A binder at this site has to meet aromatic rings, prolines, charged side chains and exposed backbone groups on one surface, and each polar group it buries needs a partner to replace the water it loses. The target is a bacterial deazaflavin-dependent oxidoreductase of the nitroreductase family, and the binder is a nanobody. All structures and binding effects described here are predicted by computation, not measured in the laboratory.

Target sequence: MQERTVPQEPPYLYLTTTGRRSGRPHQIEIWFTTHEGRCFVISERAESADWVRNLRREPRVTISVGSRDAAPIAARARVLAAGRERALWDAVRARSVEKYGWGDGLVVEIEPSAER

Starting nanobody: QVQLVESGGGLVQAGGTLKLSCAASGSIASIGELAWYRQAPGKQRELVASIFINGNTYYADSVKGRFTISKDNAENTLYLRMNSLKPEDTAVYYCKANPSPGVSEDAYWGQGTQVTVSS

Folding the sequences together gives this model.
């Protein structure tokens, strides 16, 4: 009897933001973690990253988990406030260190949209 | 900036073994992640395996148990050992180095090496 295999969480999320100047979709391949059923990404360049600037202007984003061909999921992004959300901030960064060996950056929560 | 050159591809019979190498022009010790991708004709490039700075690895389901990613920091070389090869493994294999953690926008790519698996 074969042991049941638990799927390994894939390393990449494909995040589509709206270009803040062009208005066009920009998809990037990005590390992600999950914590308490929510998806998180981290920016090394913090606020200076184009994808962060894009999602600050237009927080509605699309994500595909694990593959560019995965069914796209509409979502909303928000930048965490390190001071007011310290526990969540620290937990997400620690999870990223466990997964990838790095977590030192600006934390962004990506929450799939409940409404269509 | 890092230049990447893949080698070790070729024609092999099903069930065979190949070892791919990706030589980097600079240090890979502090690179956030290294990975192998592949692209078969008419298909999009797909992830095969990743290795991160902490040594953790990820494998696509289609290659788990058959392929092993590894790196040698002293030689600045990424490897992919491919066992039990199948015709569906036929593709151009690309090495990726992402020097920045978190996002692949600044990743470097090799030119690719062809692997052909015949039945």
């Amino acid at each position: 009897m074969q042991e049941r295999t638990v799927p390994q969480e894939p390393p990449y999320l494909y995040l589509t933001t709206t270009g803040r100047r062009s208005g066009r979709p920009h998809q990037i391949e990005i590390w992600f973690t999950t914590h308490e059923g929510r998806c998180f990404v981290i920016s090394e360049r913090a606020e200076s990253a184009d994808w962060v600037r894009n999602l600050r202007r237009e927080p509605r984003v699309t994500i595909s988990v694990g593959s560019r061909d995965a069914a796209p999921i509409a979502a909303r992004a928000r930048v965490l406030a390190a001071g007011r959300e310290r526990a969540l901030w620290d937990a997400v960064r620690a999870r990223s260190v466990e997964k990838y060996g790095w977590g030192d950056g600006l934390v962004v929560e990506i929450e799939p949209s409940a409404e269509r | 900036q890092v230049q990447l050159v893949e080698s070790g591809g070729g024609l092999v019979q099903a069930g065979g073994t190949l070892k791919l190498s990706c030589a980097a022009s600079g240090s890979i010790a502090s690179i956030g992640e290294l990975a192998w991708y592949r692209q078969a004709p008419g298909k999009q490039r797909e992830l095969v395996a990743s290795i991160f700075i902490n040594g953790n690895t990820y494998y696509a389901d289609s290659v788990k148990g058959r392929f092993t990613i590894s790196k040698d920091n002293a030689e600045n070389t990424l490897y992919l050992r491919m066992n039990s090869l199948k015709p569906e493994d036929t593709a151009v294999y690309y090495c990726k180095a992402n020097p920045s953690p978190g996002v692949s926008e600044d990743a470097y790519w090799g030119q690719g090496t062809q692997v052909t698996v015949s039945s």

Numbering runs sequentially along each chain, without an antibody scheme. Residues belong to the binder unless marked as the target's.

## Step 1: Glu33Leu and Tyr58Arg

Glu33Leu in CDR1 with Tyr58Arg in CDR2 is predicted to bind far worse than the start. Leucine lies against target Tyr12 and Trp31 but cannot make glutamate's hydrogen bonds to them. Arginine only grazes the target loop where tyrosine covered Gln8, Pro10 and Pro11. Either loss could be responsible.

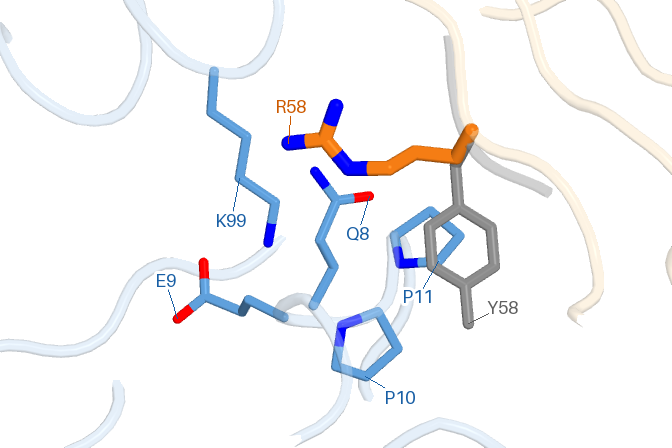
Tyr58Arg beside target Gln8 to Pro11, with the old side chain gray, the new one orange and target residues blue. These views use one predicted model apiece and draw its polar contacts as dashes; the text counts only contacts that most of the models share.

## Step 2: Phe52Ala, Asn56Ile and Ser104Thr

Together, Phe52Ala, Asn56Ile and Ser104Thr rank far below the start. Alanine gives up the ring's packing against target Pro11, Trp31 and Tyr100, and isoleucine loses hydrogen bonds to the target backbone at Glu98 and Lys99. Thr104 in CDR3 stays bonded to target Glu29, so the CDR2 edits seem the likelier cause.

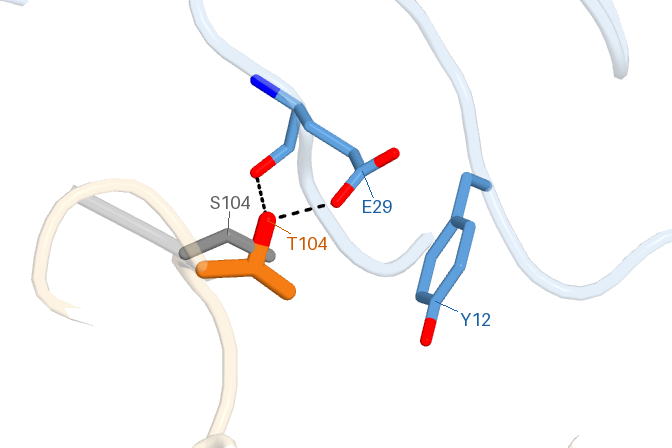
Ser104Thr with target Tyr12 and Glu29.

## Step 3: Gly102Phe

The calculation disfavors Gly102Phe in CDR3. The ring reaches target Glu44, but the main-chain hydrogen bond to target Trp31 disappears. Glycine probably allows a close approach or backbone shape that phenylalanine hinders.

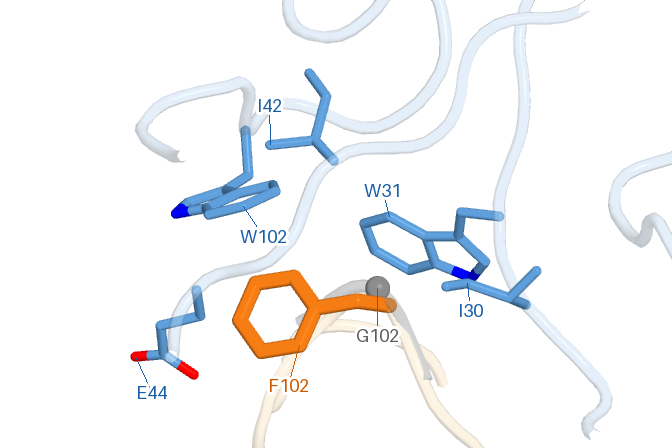
Gly102Phe with target Trp31, Glu44 and Trp102.

## Step 4: Ser104Leu

Ser104Leu is predicted to bind more tightly and becomes the running best. Leucine loses serine's side-chain hydrogen bond to target Glu29, keeps the main-chain one, and adds packing against target Tyr12 and Ile30. Covering this nonpolar surface apparently outweighs the lost polar contact.

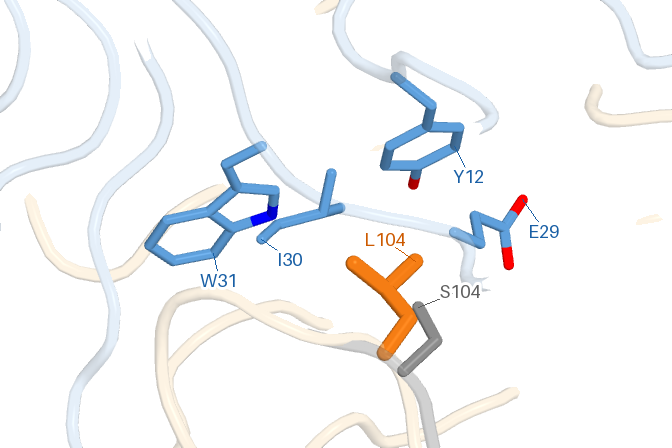
Ser104Leu with target Tyr12, Glu29 and Ile30.

## Step 5: Ser50Tyr

Ser50Tyr in CDR2 is predicted to be severely damaging. Serine's hydrogen bond to target Tyr12 gives way to contact with target Pro11, and Leu104 leaves target Ile30. Tyrosine also has a hydroxyl, but probably holds it too far out to substitute.

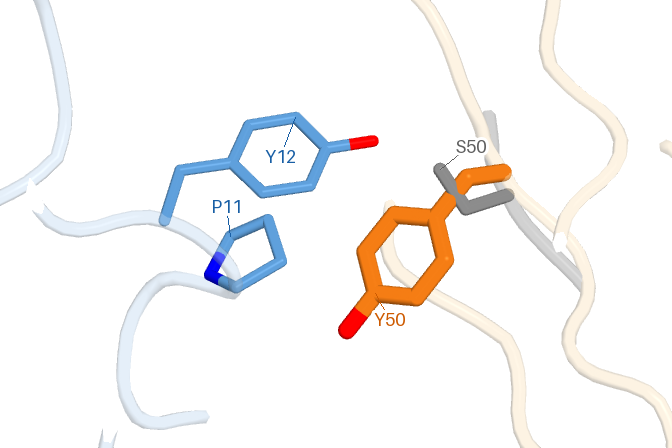
Ser50Tyr with target Pro11 and Tyr12.

## Step 6: Phe52Asn

With Phe52Asn, the design ranks far lower. Asparagine bonds to the backbone of target Lys99 and still touches target Tyr100, but no longer covers target Pro11 or Trp31. Nearby Ser50 and Asn54 also lose hydrogen bonds, suggesting that the ring helps seat CDR2.

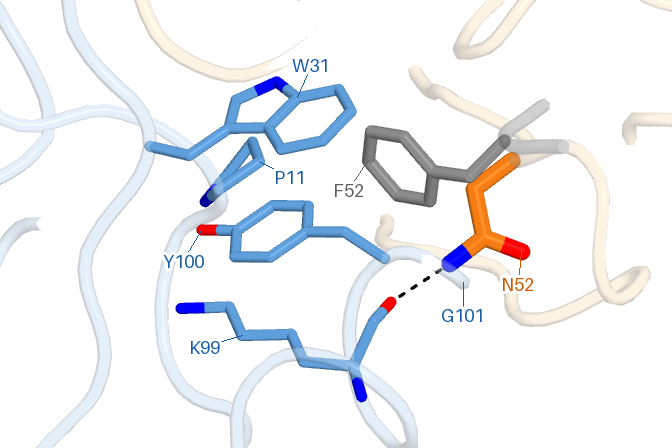
Phe52Asn with target Pro11, Trp31, Lys99 and Tyr100.

## Step 7: Tyr58Ser, Ser100His and Val103Thr

The combination of Tyr58Ser, Ser100His and Val103Thr is predicted to bind more weakly. In CDR3, histidine gains a hydrogen bond to target Glu44, while threonine loses valine's contact with target Ile28. Ser58 retains only target Pro11. The lost packing plausibly exceeds the gain.

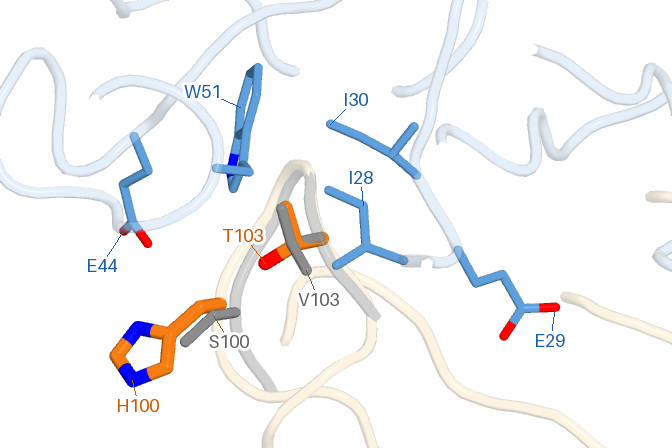
Val103Thr and Ser100His with target Ile28, Ile30, Glu44 and Trp51.

## Step 8: Leu104Tyr

Leu104Tyr ranks lower than the running best. Tyrosine touches target Glu29 but loses target Tyr12 and Ile30, and the main-chain bonds from positions 104 and 102 both vanish. The ring may be too bulky for CDR3 to lie along the target strand.

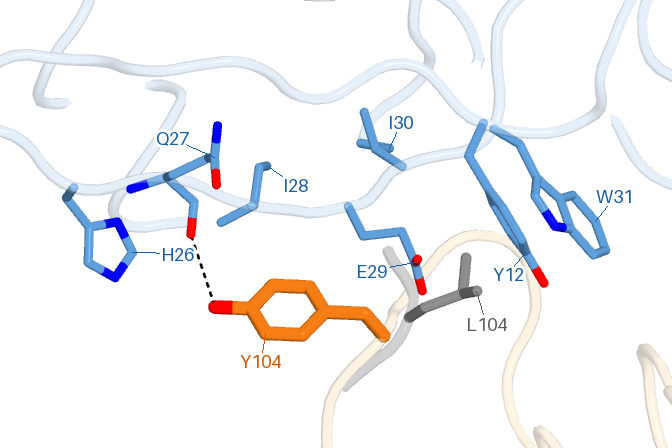
Leu104Tyr with target Tyr12 and His26 to Trp31.

## Step 9: Tyr58Leu, Gly102Arg and Leu104Ile

Tyr58Leu, Gly102Arg and Leu104Ile are strongly disfavored by the calculation as a set. The replaced residues covered the target's proline-rich loop and paired with its backbone at Glu29 and Trp31. No reliable bound structure emerges, so the new contacts are unknown.

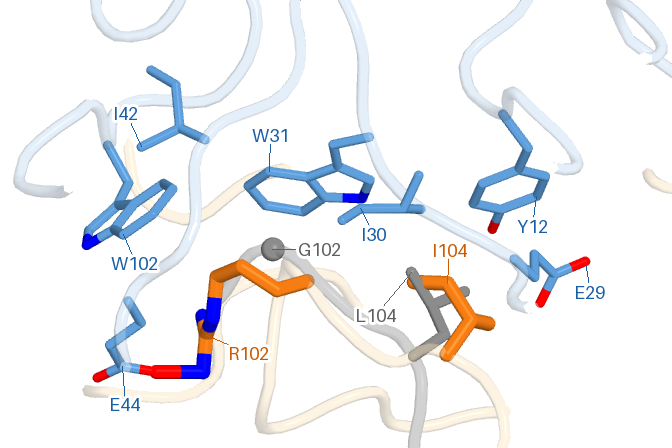
Gly102Arg and Leu104Ile with target Tyr12, Glu29, Trp31 and Glu44.

## Step 10: Gly102Phe

Gly102Phe, now in the design carrying Leu104, is again predicted to bind worse. The ring rests against target Glu44 and Trp102, but the backbone bond to target Trp31 is lost once more, as is Ser50's bond to target Tyr12. Added packing appears not to compensate.

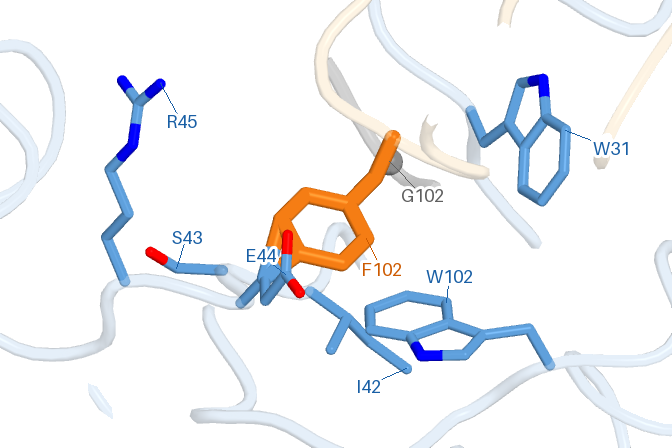
Gly102Phe with target Trp31, Ile42, Glu44 and Trp102.

## Step 11: Ser100Asn and Val103Leu

Ser100Asn with Val103Leu is favored by the calculation, and both carry forward. Asparagine, like serine, only brushes target Glu44. Leucine keeps target Ile28 but leaves target Ile30 and Trp51, while the Tyr59 backbone gains a hydrogen bond to target Gln8. These contacts do not clearly explain the improvement.

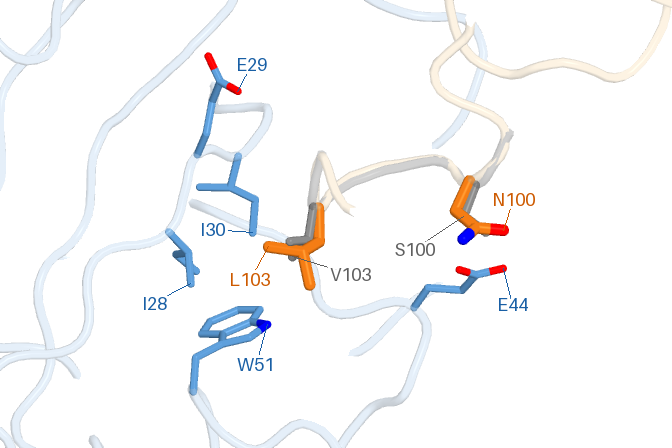
Val103Leu and Ser100Asn with target Ile28, Ile30, Glu44 and Trp51.

## Step 12: Tyr58Leu

On its own, Tyr58Leu is predicted to be damaging. Tyrosine spans target Gln8 through Pro11, whereas leucine reaches only the two ends. A flat aromatic face often stacks well on proline, which may explain the preference.

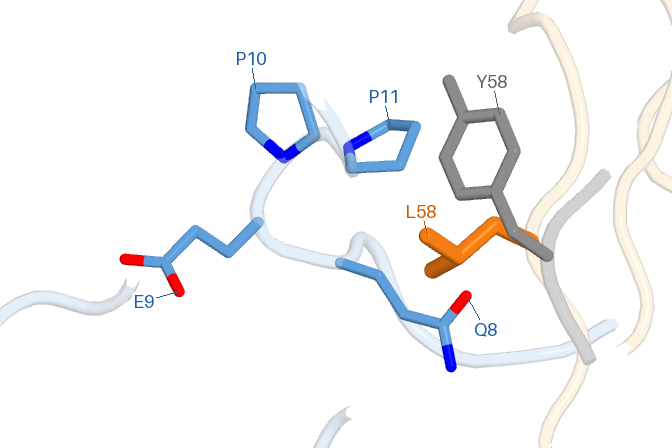
Tyr58Leu with target Gln8, Glu9, Pro10 and Pro11.

## Step 13: Phe52Tyr, Asn100Leu and Leu104Phe

Much weaker binding is predicted for Phe52Tyr, Asn100Leu and Leu104Phe together. Tyr52 loses target Pro11 and Trp31, and position 100 remains marginal. Phe104 packs broadly, yet the main-chain bonds to target Glu29 and Trp31 disappear, as with Tyr104. That suggests crowding, although no edit is isolated.

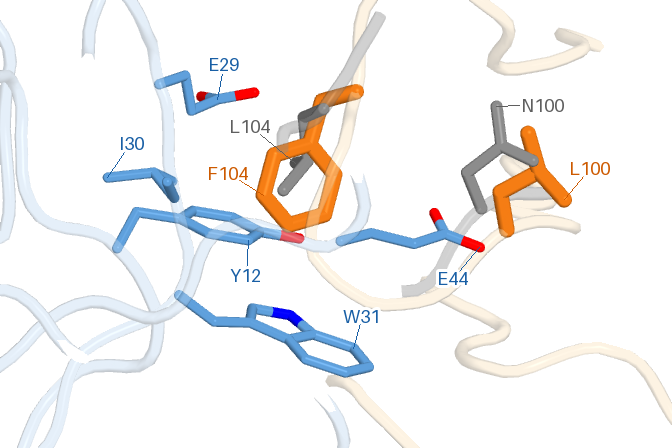
Leu104Phe and Asn100Leu with target Tyr12, Glu29, Trp31 and Glu44.

## Step 14: Asp106Asn

Asp106Asn in CDR3 is predicted to be tolerated, with no clear gain, and is not kept. Neither side chain holds a steady target contact in this design, so the charge seems to matter little.

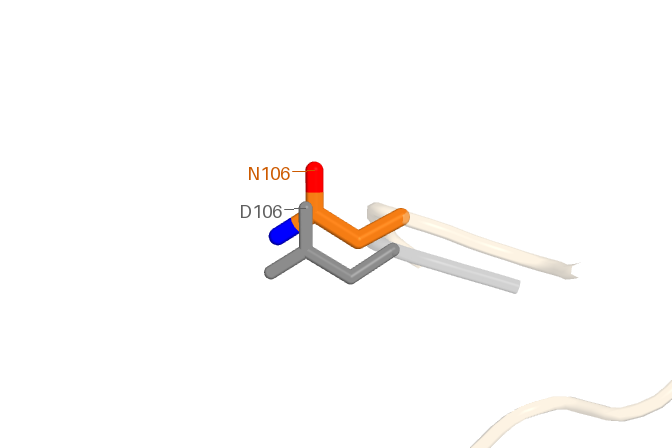
Asp106Asn, with no target residue near enough to draw.

## Step 15: Ala29Ser

Ala29Ser in CDR1 ranks about level with the running best, which stays unchanged. Neither alanine nor serine consistently touches the target.

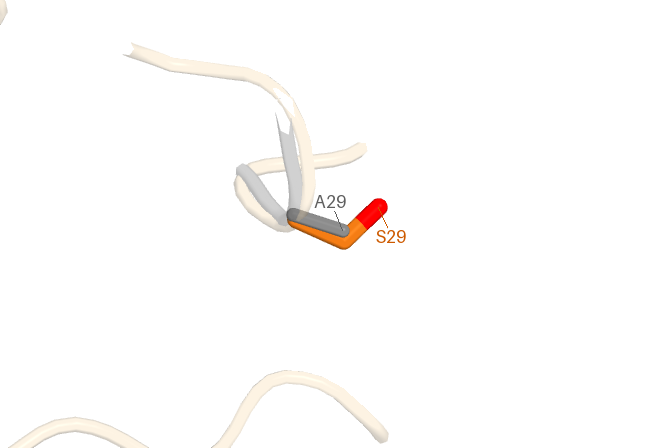
Ala29Ser, with no target residue within drawing range.

## Step 16: Ala29Ser, Gly32Pro and Pro101Tyr

Combining Ala29Ser, Gly32Pro and Pro101Tyr is predicted to be advantageous, and all three join the running best. Pro32 packs against target Trp31, which glycine only skimmed. Tyr101 keeps proline's contacts with target Trp31, Glu44 and Trp102, and its backbone gains a hydrogen bond to that glutamate, presumably through the amide hydrogen that proline lacks. Ser29 remains out of contact and was neutral alone, so the gain probably comes from one or both of the others.

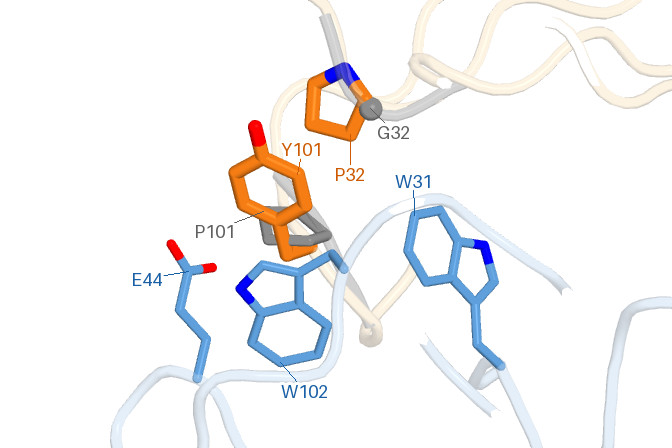
Pro101Tyr and Gly32Pro with target Trp31, Glu44 and Trp102.

## Step 17: Glu33Asp and Tyr101Phe

Glu33Asp with Tyr101Phe is predicted to bind about equally well and is not carried forward. Aspartate preserves the hydrogen bonds to target Tyr12 and Trp31, and phenylalanine reproduces tyrosine's contacts, suggesting that the hydroxyl is dispensable.

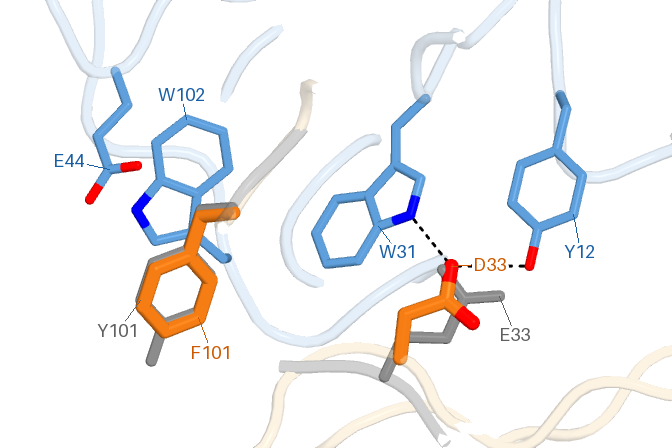
Tyr101Phe and Glu33Asp with target Tyr12, Trp31, Glu44 and Trp102.

## Step 18: Leu103Pro and Leu104Asn

The calculation disfavors Leu103Pro with Leu104Asn. Proline touches target Ile30 instead of Ile28, while asparagine gains a hydrogen bond to target Glu29 and loses target Ile30. Framework Tyr37 gains hydrogen bonds, but Ser50, Tyr59 and Tyr101 lose theirs, suggesting a less favorable seating.

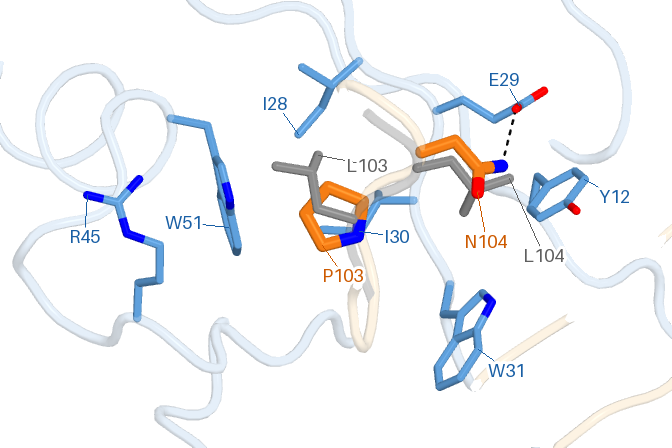
Leu104Asn and Leu103Pro with target Tyr12, Ile28, Glu29 and Ile30.

## The resulting design

The best design comes from step 16 and ranks far above the start, with a confidently predicted interface. It carries Ala29Ser, Gly32Pro, Ser100Asn, Pro101Tyr, Val103Leu and Ser104Leu.

Final sequence: QVQLVESGGGLVQAGGTLKLSCAASGSISSIPELAWYRQAPGKQRELVASIFINGNTYYADSVKGRFTISKDNAENTLYLRMNSLKPEDTAVYYCKANPNYGLLEDAYWGQGTQVTVSS

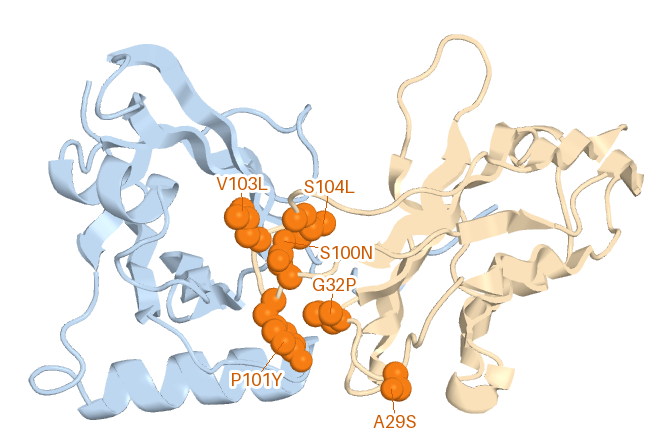
The final complex, with the target pale blue, the binder pale orange and side chains that differ from the start as orange spheres.

## What this target asks of a binder

The predictions favor an interface built around target Tyr12 and Trp31, with a carboxylate at binder position 33 bonding to both and a small serine at 50 bonding to the tyrosine. In CDR2 they favor Phe52 against target Trp31 and Tyr100, and Tyr58 across the target's prolines, while Asn54 and Asn56 bond to the target's helical backbone.

In CDR3, the preferred pattern is glycine at 102 and leucine at 104, which preserves backbone pairing with the target strand while covering nonpolar surface. Pro32, an aromatic residue at 101, Asn100 and Leu103 are supported only in combinations. The predictions argue against bulky rings at 50, 102 and 104, against removing the rings at 52 and 58, and against extra packing that costs main-chain hydrogen bonds.